User: The target is a thiamine-binding protein domain-containing protein from saccharomyceta: MDPKTIETPASCYVDFCLVPVGTGNVSVANEVAEVQKLLKASGLKYTMHSAGTTVEGNWDEVMRVIGQAHTVVHRGGVQRVQTSMRVGSRTDKKQTAEDKVKRVQDILASS

The starting minibinder is: GRYRDALLALLAAGYSLERAGAIMAEELVSLSRFEPGFTDASEERFLAELRAGLREWRERQAQ

This is the structural model for those sequences.
């Protein structure tokens, strides 16, 4: 099996939690703000929530942007960054978070 | 089931249908993406529980 002949999935969804490590600063608000700016500039669908950030889109683009988030935080002087993530992909449906939200909304709007 | 109960608990606590619905929708998205063993059939059961919970809530309000 030659890895050069194996493409990555067309799309994925990721829930990641990026943690700057050993900064010496009390607040990480600057790091979070820089990552948010990056995600906004990427054009990828993302949602920041209390437990982390979800991102969805093309596999290579999503993984690249998460990697770039590490670089952005490192450029701010942070020597160590740790990210935990869960990654999912599927080939049978092109169903998004928005589709699931709409399904719930439709139920609650019905009588 | 627990999703029916969760919806009812939110409504009993005073959440509007809109806010309770948003919370349940976030739960569905999280489960479908990250809960091992959460299948398309699981999603249908989740939605059926929401229908049941809404029906029960409306019956309580009519009393």
């Amino acid at each position: 099996m030659d890895p050069k002949t194996i493409e990555t999935p067309a799309s994925c969804y990721v829930d990641f939690c990026l943690v700057p490590v050993g900064t010496g600063n009390v607040s990480v608000a600057n790091e979070v703000a820089e990552v948010q700016k990056l995600l906004k500039a990427s054009g990828l669908k993302y949602t920041m929530h209390s437990a982390g950030t979800t991102v969805e889109g093309n596999w290579d683009e999503v993984m690249r942007v998460i990697g770039q988030a590490h670089t952005v935080v490192h450029r701010g002087g942070v020597q160590r960054v740790q990210t935990s993530m869960r990654v999912g992909s599927r080939t049978d449906k092109k169903q998004t978070a928005e589709d699931k939200v709409k399904r719930v909304q439709d139920i609650l709007a019905s009588s | 089931g627990r999703y029916r109960d969760a919806l009812l608990a939110l409504l009993a606590a005073g959440y509007s249908l809109e806010r309770a619905g948003a919370i349940m929708a976030e739960e569905l998205v999280s489960l479908s993406r990250f809960e091992p063993g959460f299948t398309d059939a699981s999603e249908e059961r989740f939605l059926a529980e929401l229908r049941a919970g809404l029906r029960e809530w409306r019956e309580r309000q009519a009393q």

Where do they meet?

Expert: The binder's second and third helices lie against a target helix bearing Ala97, Lys100, Val101, Arg103, Val104, Ile107 and Leu108. The site extends to the target's strand residues Tyr13, Asp15 and Arg86 and loop residues Arg90, Lys93 and Ser110. All structures and outcomes here come from computation, not measurement.

User: How does the binder mutation Val29Glu compare with the starting template?

Expert: It ranks lower. Val29, in the second helix, rests against the target's Ala97 and Lys100, while the glutamate candidate has no reliable pose. Burying a charge there is probably costly.

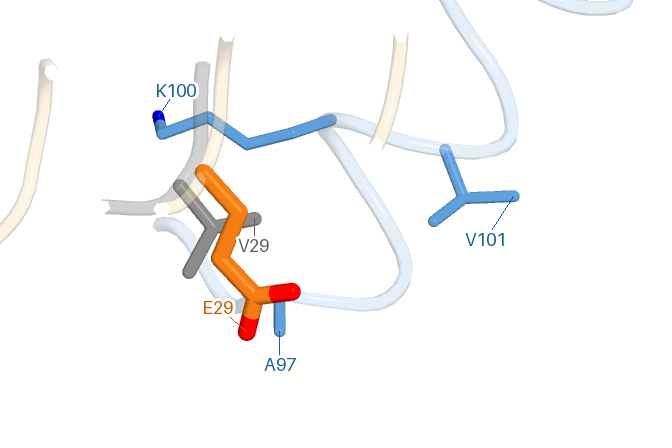
Val29Glu near target Ala97, Lys100 and Val101, with the old side chain gray, the new one orange and target residues blue. Each close-up shows one of several predicted models, with close polar atoms joined by dashes; a bond that most other predictions lack is treated as absent in the text.

User: What about Ala25Asn with Glu43Ser?

Expert: The pair scores far below the template, with no dependable placement. Ala25 sits against the target's Val101 and Val104, and third-helix Glu43 forms salt bridges with its Lys100 and Arg103. Added polarity at the valines or lost charge pairing could be responsible.

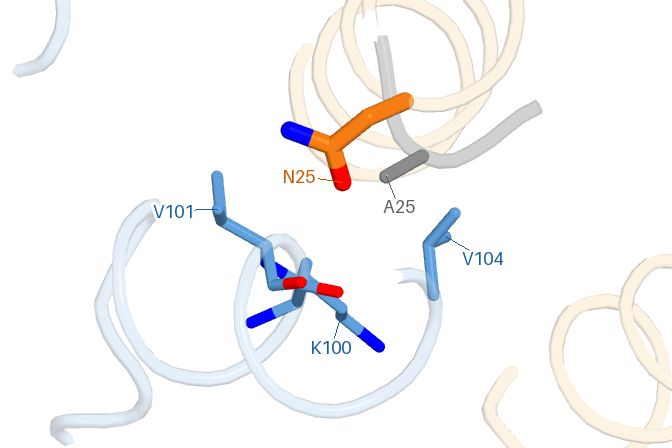
Ala25Asn beside target Lys100, Val101 and Val104.

User: And Ala25Leu alone?

Expert: It is a poorer predicted binder, and its pose is uncertain. Leucine is nonpolar like the target's two valines, so the likely problem is size.

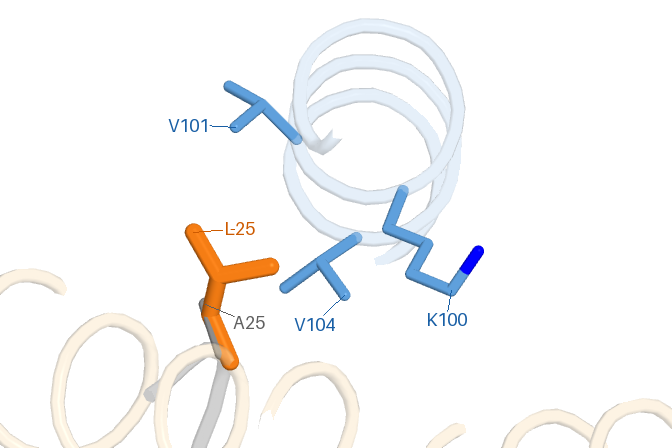
Ala25Leu with target Lys100, Val101 and Val104.

User: How do Phe34Glu and Glu44Gln fare together?

Expert: They rank lower. In the template, Phe34 ends the second helix against the target's Asp15 and Arg86, and Glu44 pairs with its Arg103. The candidate loses both a ring and a salt-bridging charge and cannot be placed confidently, so neither mutation can be singled out.

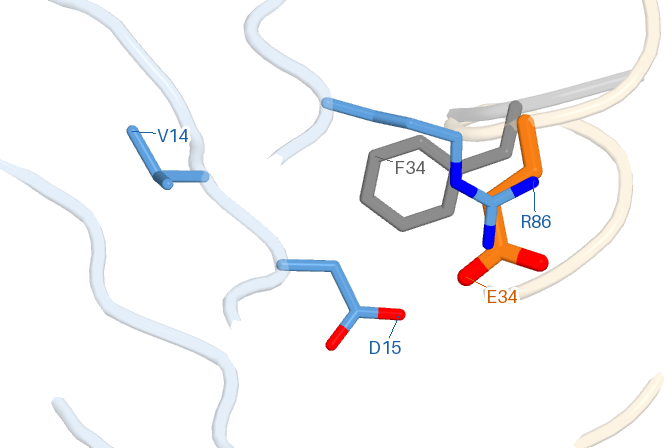
Phe34Glu, laid onto the template's pose, near target Val14, Asp15 and Arg86.

User: What do Ser30Asp and Ala62Arg do?

Expert: This candidate scores above the template and replaces it. Ser30 has no steady contact, whereas Asp30 forms a salt bridge with the target's Arg86, despite lying near its like-charged Asp15. Position 62, in the third helix, stays off the target. The bridge is a plausible cause, though the mutations arrive together.

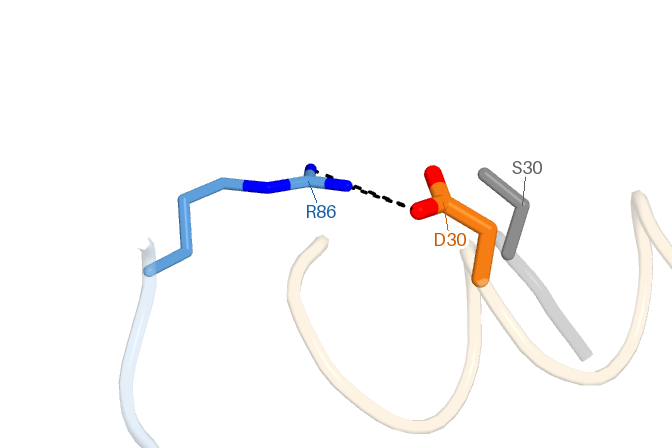
Ser30Asp facing target Arg86.

User: What happens with Phe34Asp?

Expert: It is inferior by the score, with no trustworthy pose. Phe34 covers the target's Tyr13, Asp15 and Arg86. Aspartate offers less surface and may repel Asp15, as glutamate might in the earlier pair.

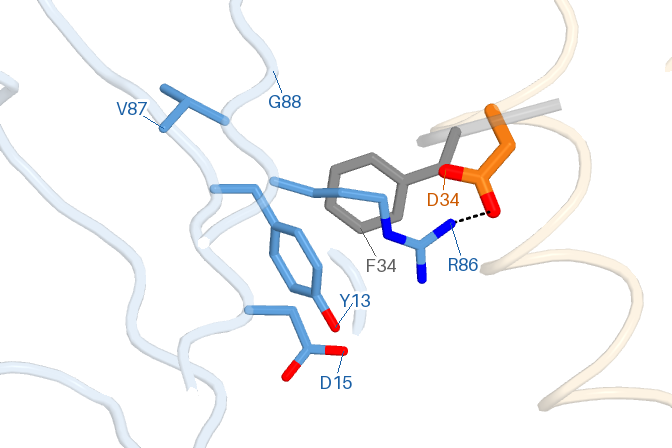
Phe34Asp among target Tyr13, Asp15, Arg86, Val87 and Gly88.

User: And Leu28Tyr?

Expert: It is a better predicted binder and becomes the template. Leu28, in the second helix, touches only the target's Lys100. Tyrosine keeps that contact, reaches Val104 and hydrogen-bonds to Arg103, so a ring with a polar tip seems to suit this mixed surface. Nearby, binder Ser32 gains a hydrogen bond to target Lys100, while binder Leu47 leaves Arg103.

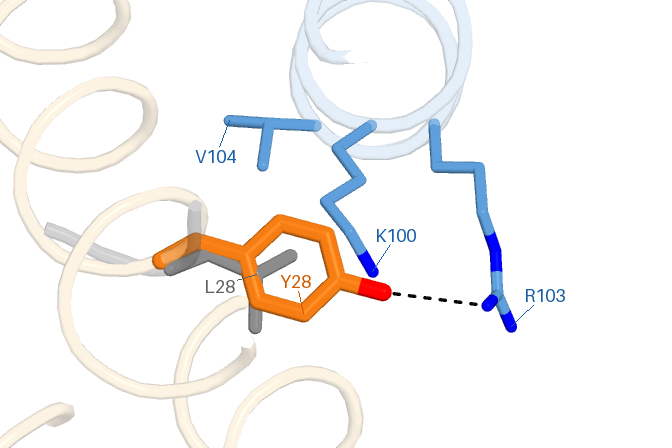
Leu28Tyr against target Lys100, Arg103 and Val104.

User: Does Gly21Leu change anything?

Expert: It ranks about level, so the template stays. Gly21, in the second helix, only grazes the target's Val104 and Leu108, and leucine settles against both. However, binder Leu47 loses target Ile107 and binder Arg58 loses its hydrogen bond, which may offset the gain.

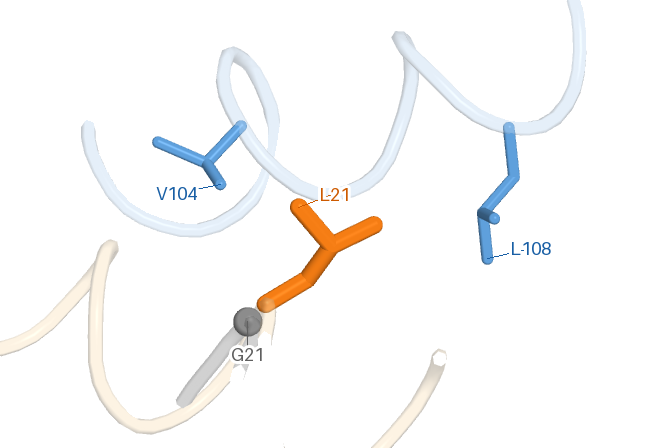
Gly21Leu beside target Val104 and Leu108.

User: How about Val29Phe?

Expert: It scores far lower, and no convincing pose emerges. The ring is probably too bulky for valine's place against the target's Ala97 and Lys100. Together with the glutamate result, this suggests a compact, nonpolar site.

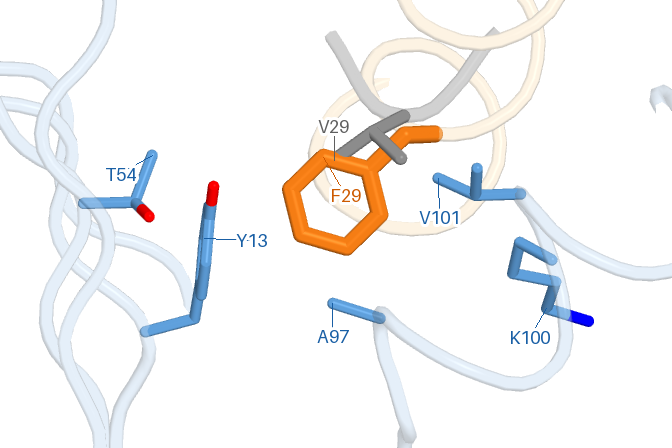
Val29Phe near target Tyr13, Thr54, Ala97, Lys100 and Val101.

User: What does Arg58Glu do?

Expert: The score is essentially unchanged, and Arg58 is kept. Late in the third helix, arginine hydrogen-bonds to the backbone of the target's Ser110, while glutamate leans on Ser111 instead. This edge appears to tolerate either charge.

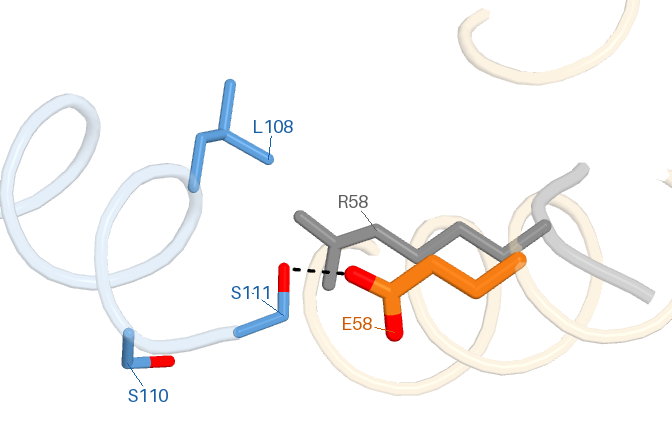
Arg58Glu by target Leu108, Ser110 and Ser111.

User: And Ala25Trp?

Expert: It is a much poorer predicted binder, without a reliable pose. Tryptophan presumably cannot fit where alanine's methyl group meets the target's Val101 and Val104.

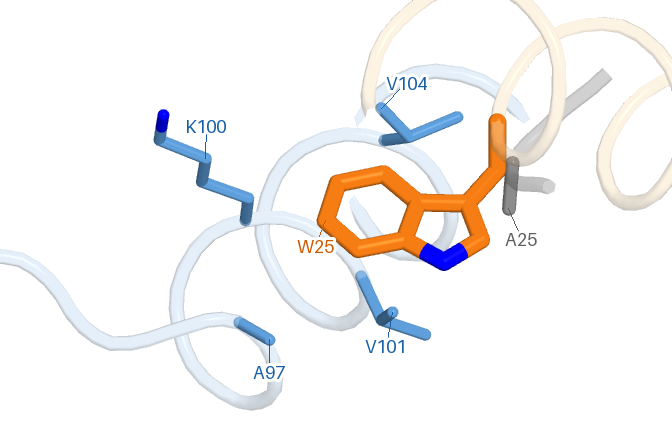
Ala25Trp with target Ala97, Lys100, Val101 and Val104.

User: How does Arg51Ile compare?

Expert: It ranks far below the template. Both side chains reach from the third helix to the target's Ile107. Farther away, binder Ser32 loses its hydrogen bond to target Lys100, and binder Arg33 loses contact with target Ala97. The contacts do not readily explain so large a drop.

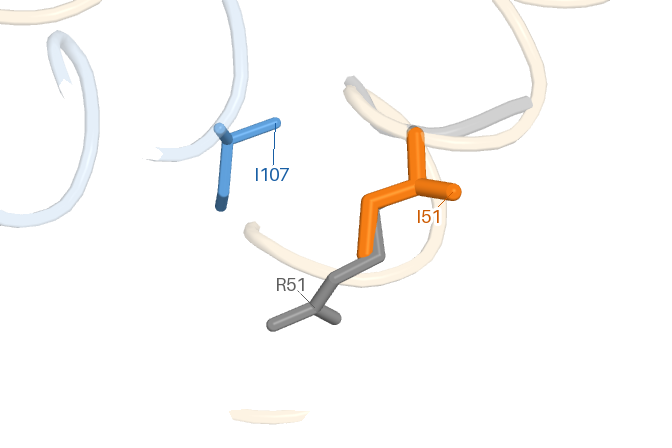
Arg51Ile against target Ile107.

User: What about Asp30Asn?

Expert: It is far inferior by the score. Asparagine has a similar shape but no charge, and the salt bridge to the target's Arg86 disappears. Binder Phe34 also loses target Tyr13, and Ser32 its hydrogen bond. This supports Asp30's charge as a contributor to the earlier paired gain.

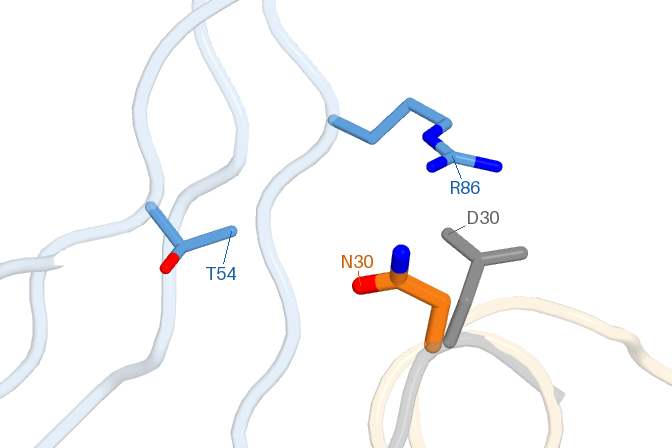
Asp30Asn near target Thr54 and Arg86.

User: And Leu50Arg?

Expert: That candidate scores far below the template, and its placement is uncertain. Leu50, in the third helix, lies against the target's Val104. A long, charged side chain likely disrupts this hydrophobic contact.

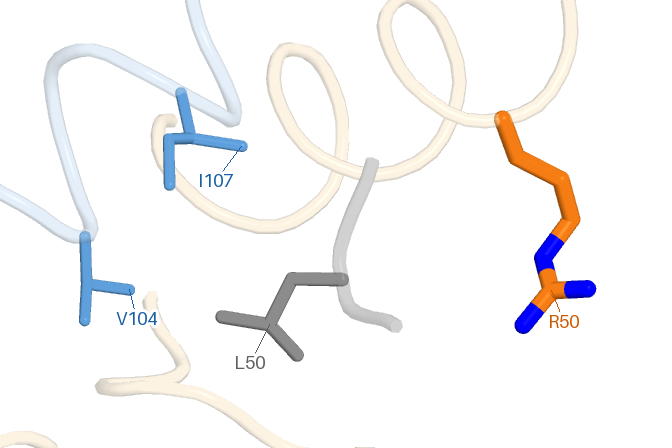
Leu50Arg, laid onto the template's pose, by target Val104 and Ile107.

User: How does Ala25Tyr fare?

Expert: It ranks much lower. Tyrosine keeps alanine's contacts with the target's Val101 and Val104 and adds Gln105, while binder Arg58 gains a hydrogen bond to the backbone of target Leu108. Extra contacts need not mean a better fit. Every replacement tried at position 25 is larger than alanine, which points to crowding.

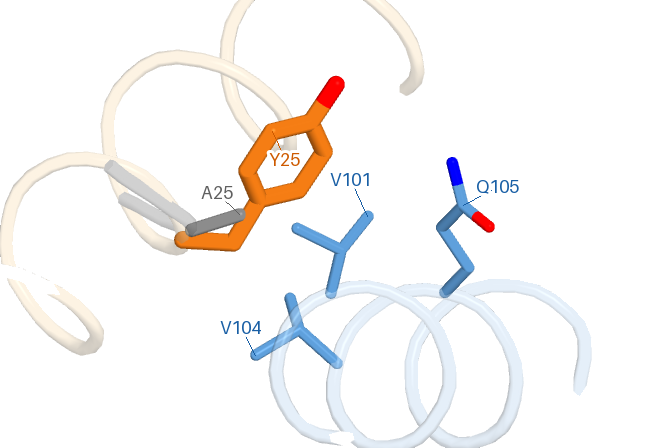
Ala25Tyr against target Val101, Val104 and Gln105.

User: What happens with Arg33Val?

Expert: It is a far better predicted binder and becomes the template. Arg33, in the second helix, touches the target's Tyr13 and Ala97 and forms a salt bridge with its Glu56. Valine keeps only Tyr13, which binder Val29 now reaches too, while binder Ser32 and Glu43 lose their polar links to target Lys100. Snug nonpolar packing around Tyr13 may be worth more than those lost interactions.

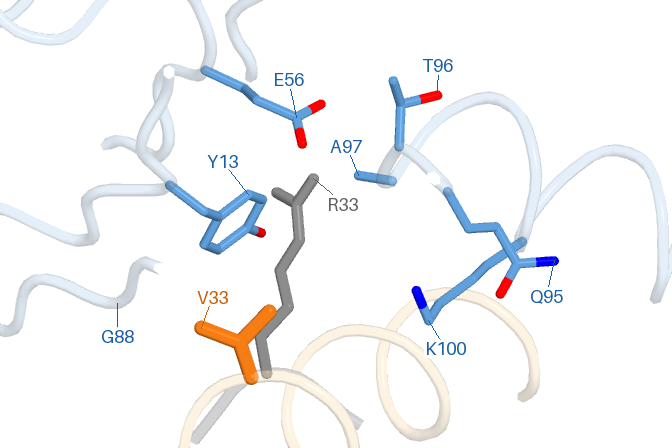
Arg33Val with target Tyr13, Glu56, Ala97, Lys100 and neighboring residues.

User: And Ser32Glu?

Expert: It scores below the template. Ser32, in the second helix, rests on the target's Lys100, and glutamate keeps that contact while adding salt bridges to Lys100 and Arg90. The contacts leave the decline unexplained, though stripping water from charges can cost more than pairing returns.

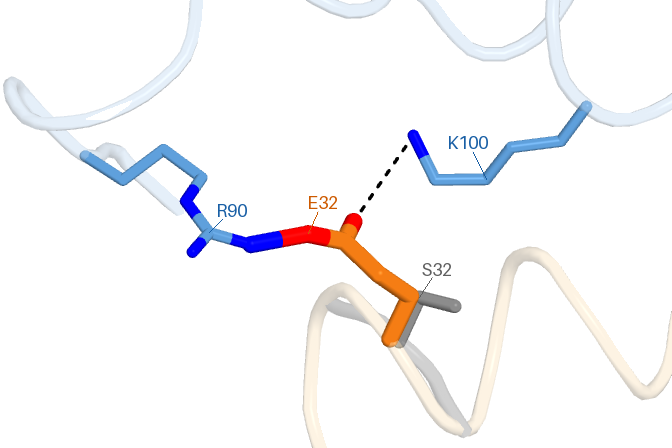
Ser32Glu near target Arg90 and Lys100.

User: What about Asp40Gln?

Expert: It ranks lower. Asp40, early in the third helix, forms a salt bridge with the target's Lys93, which neutral glutamine only brushes. The negative charge seems useful here.

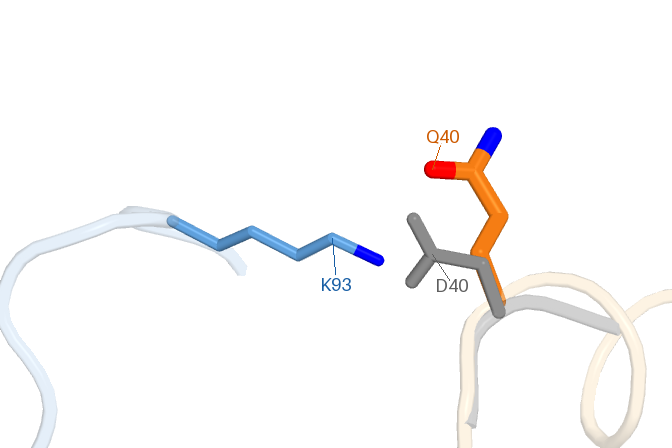
Asp40Gln beside target Lys93.

User: How do Ala9Tyr and Tyr28Leu fare together?

Expert: The pair is inferior by the score. Position 9, in the first helix, has no steady target contact either way. Leu28 keeps the target's Lys100 but gives up Val104 and the hydrogen bond to Arg103. Binder Glu43 switches from target Lys93 to Lys100, and binder Glu44 pairs with Arg103. The decline fits the earlier advantage of Tyr28, although Tyr9 could contribute.

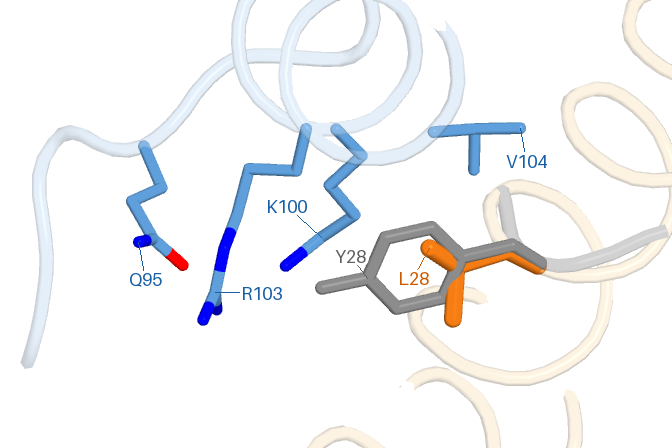
Tyr28Leu near target Gln95, Lys100, Arg103 and Val104.

User: Which design is best overall?

Expert: The template carrying Leu28Tyr, Ser30Asp, Arg33Val and Ala62Arg ranks far above the start and has a confidently predicted interface.

Its sequence is: GRYRDALLALLAAGYSLERAGAIMAEEYVDLSVFEPGFTDASEERFLAELRAGLREWRERQRQ

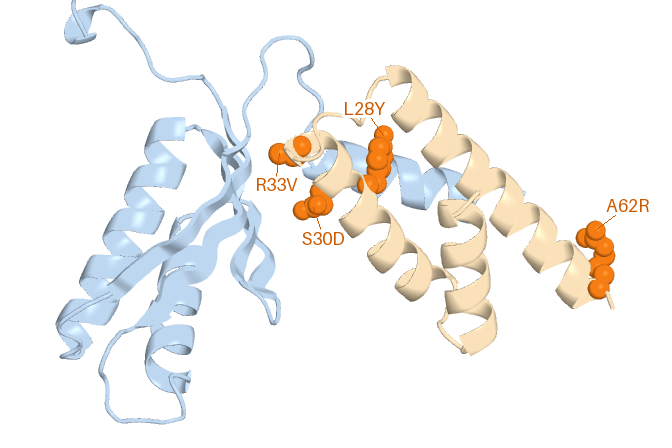
The final complex, with the target pale blue, the binder pale orange and side chains that differ from the start as orange spheres.

User: What does this target want from a binder?

Expert: The predictions favor a closely fitted nonpolar core. That means tiny Ala25 against the target's Val101 and Val104, compact Val29 against its Ala97, and Leu50 against its Val104. Around the target's Tyr13, they favor Val33 and aromatic Phe34, while Tyr28 supplies both packing and a hydrogen bond to target Arg103.

Negative charge is favored at specific places, with Asp30 facing the target's Arg86 and Asp40 facing its Lys93. Arginine is preferred to isoleucine at binder position 51, for unclear reasons, while positions 21 and 58 tolerate the changes tried.

The predictions argue against bulk at binder positions 25 and 29, charge at 29 and 50, and acids at 32 and 34. An added contact or salt bridge does not by itself make a better predicted binder.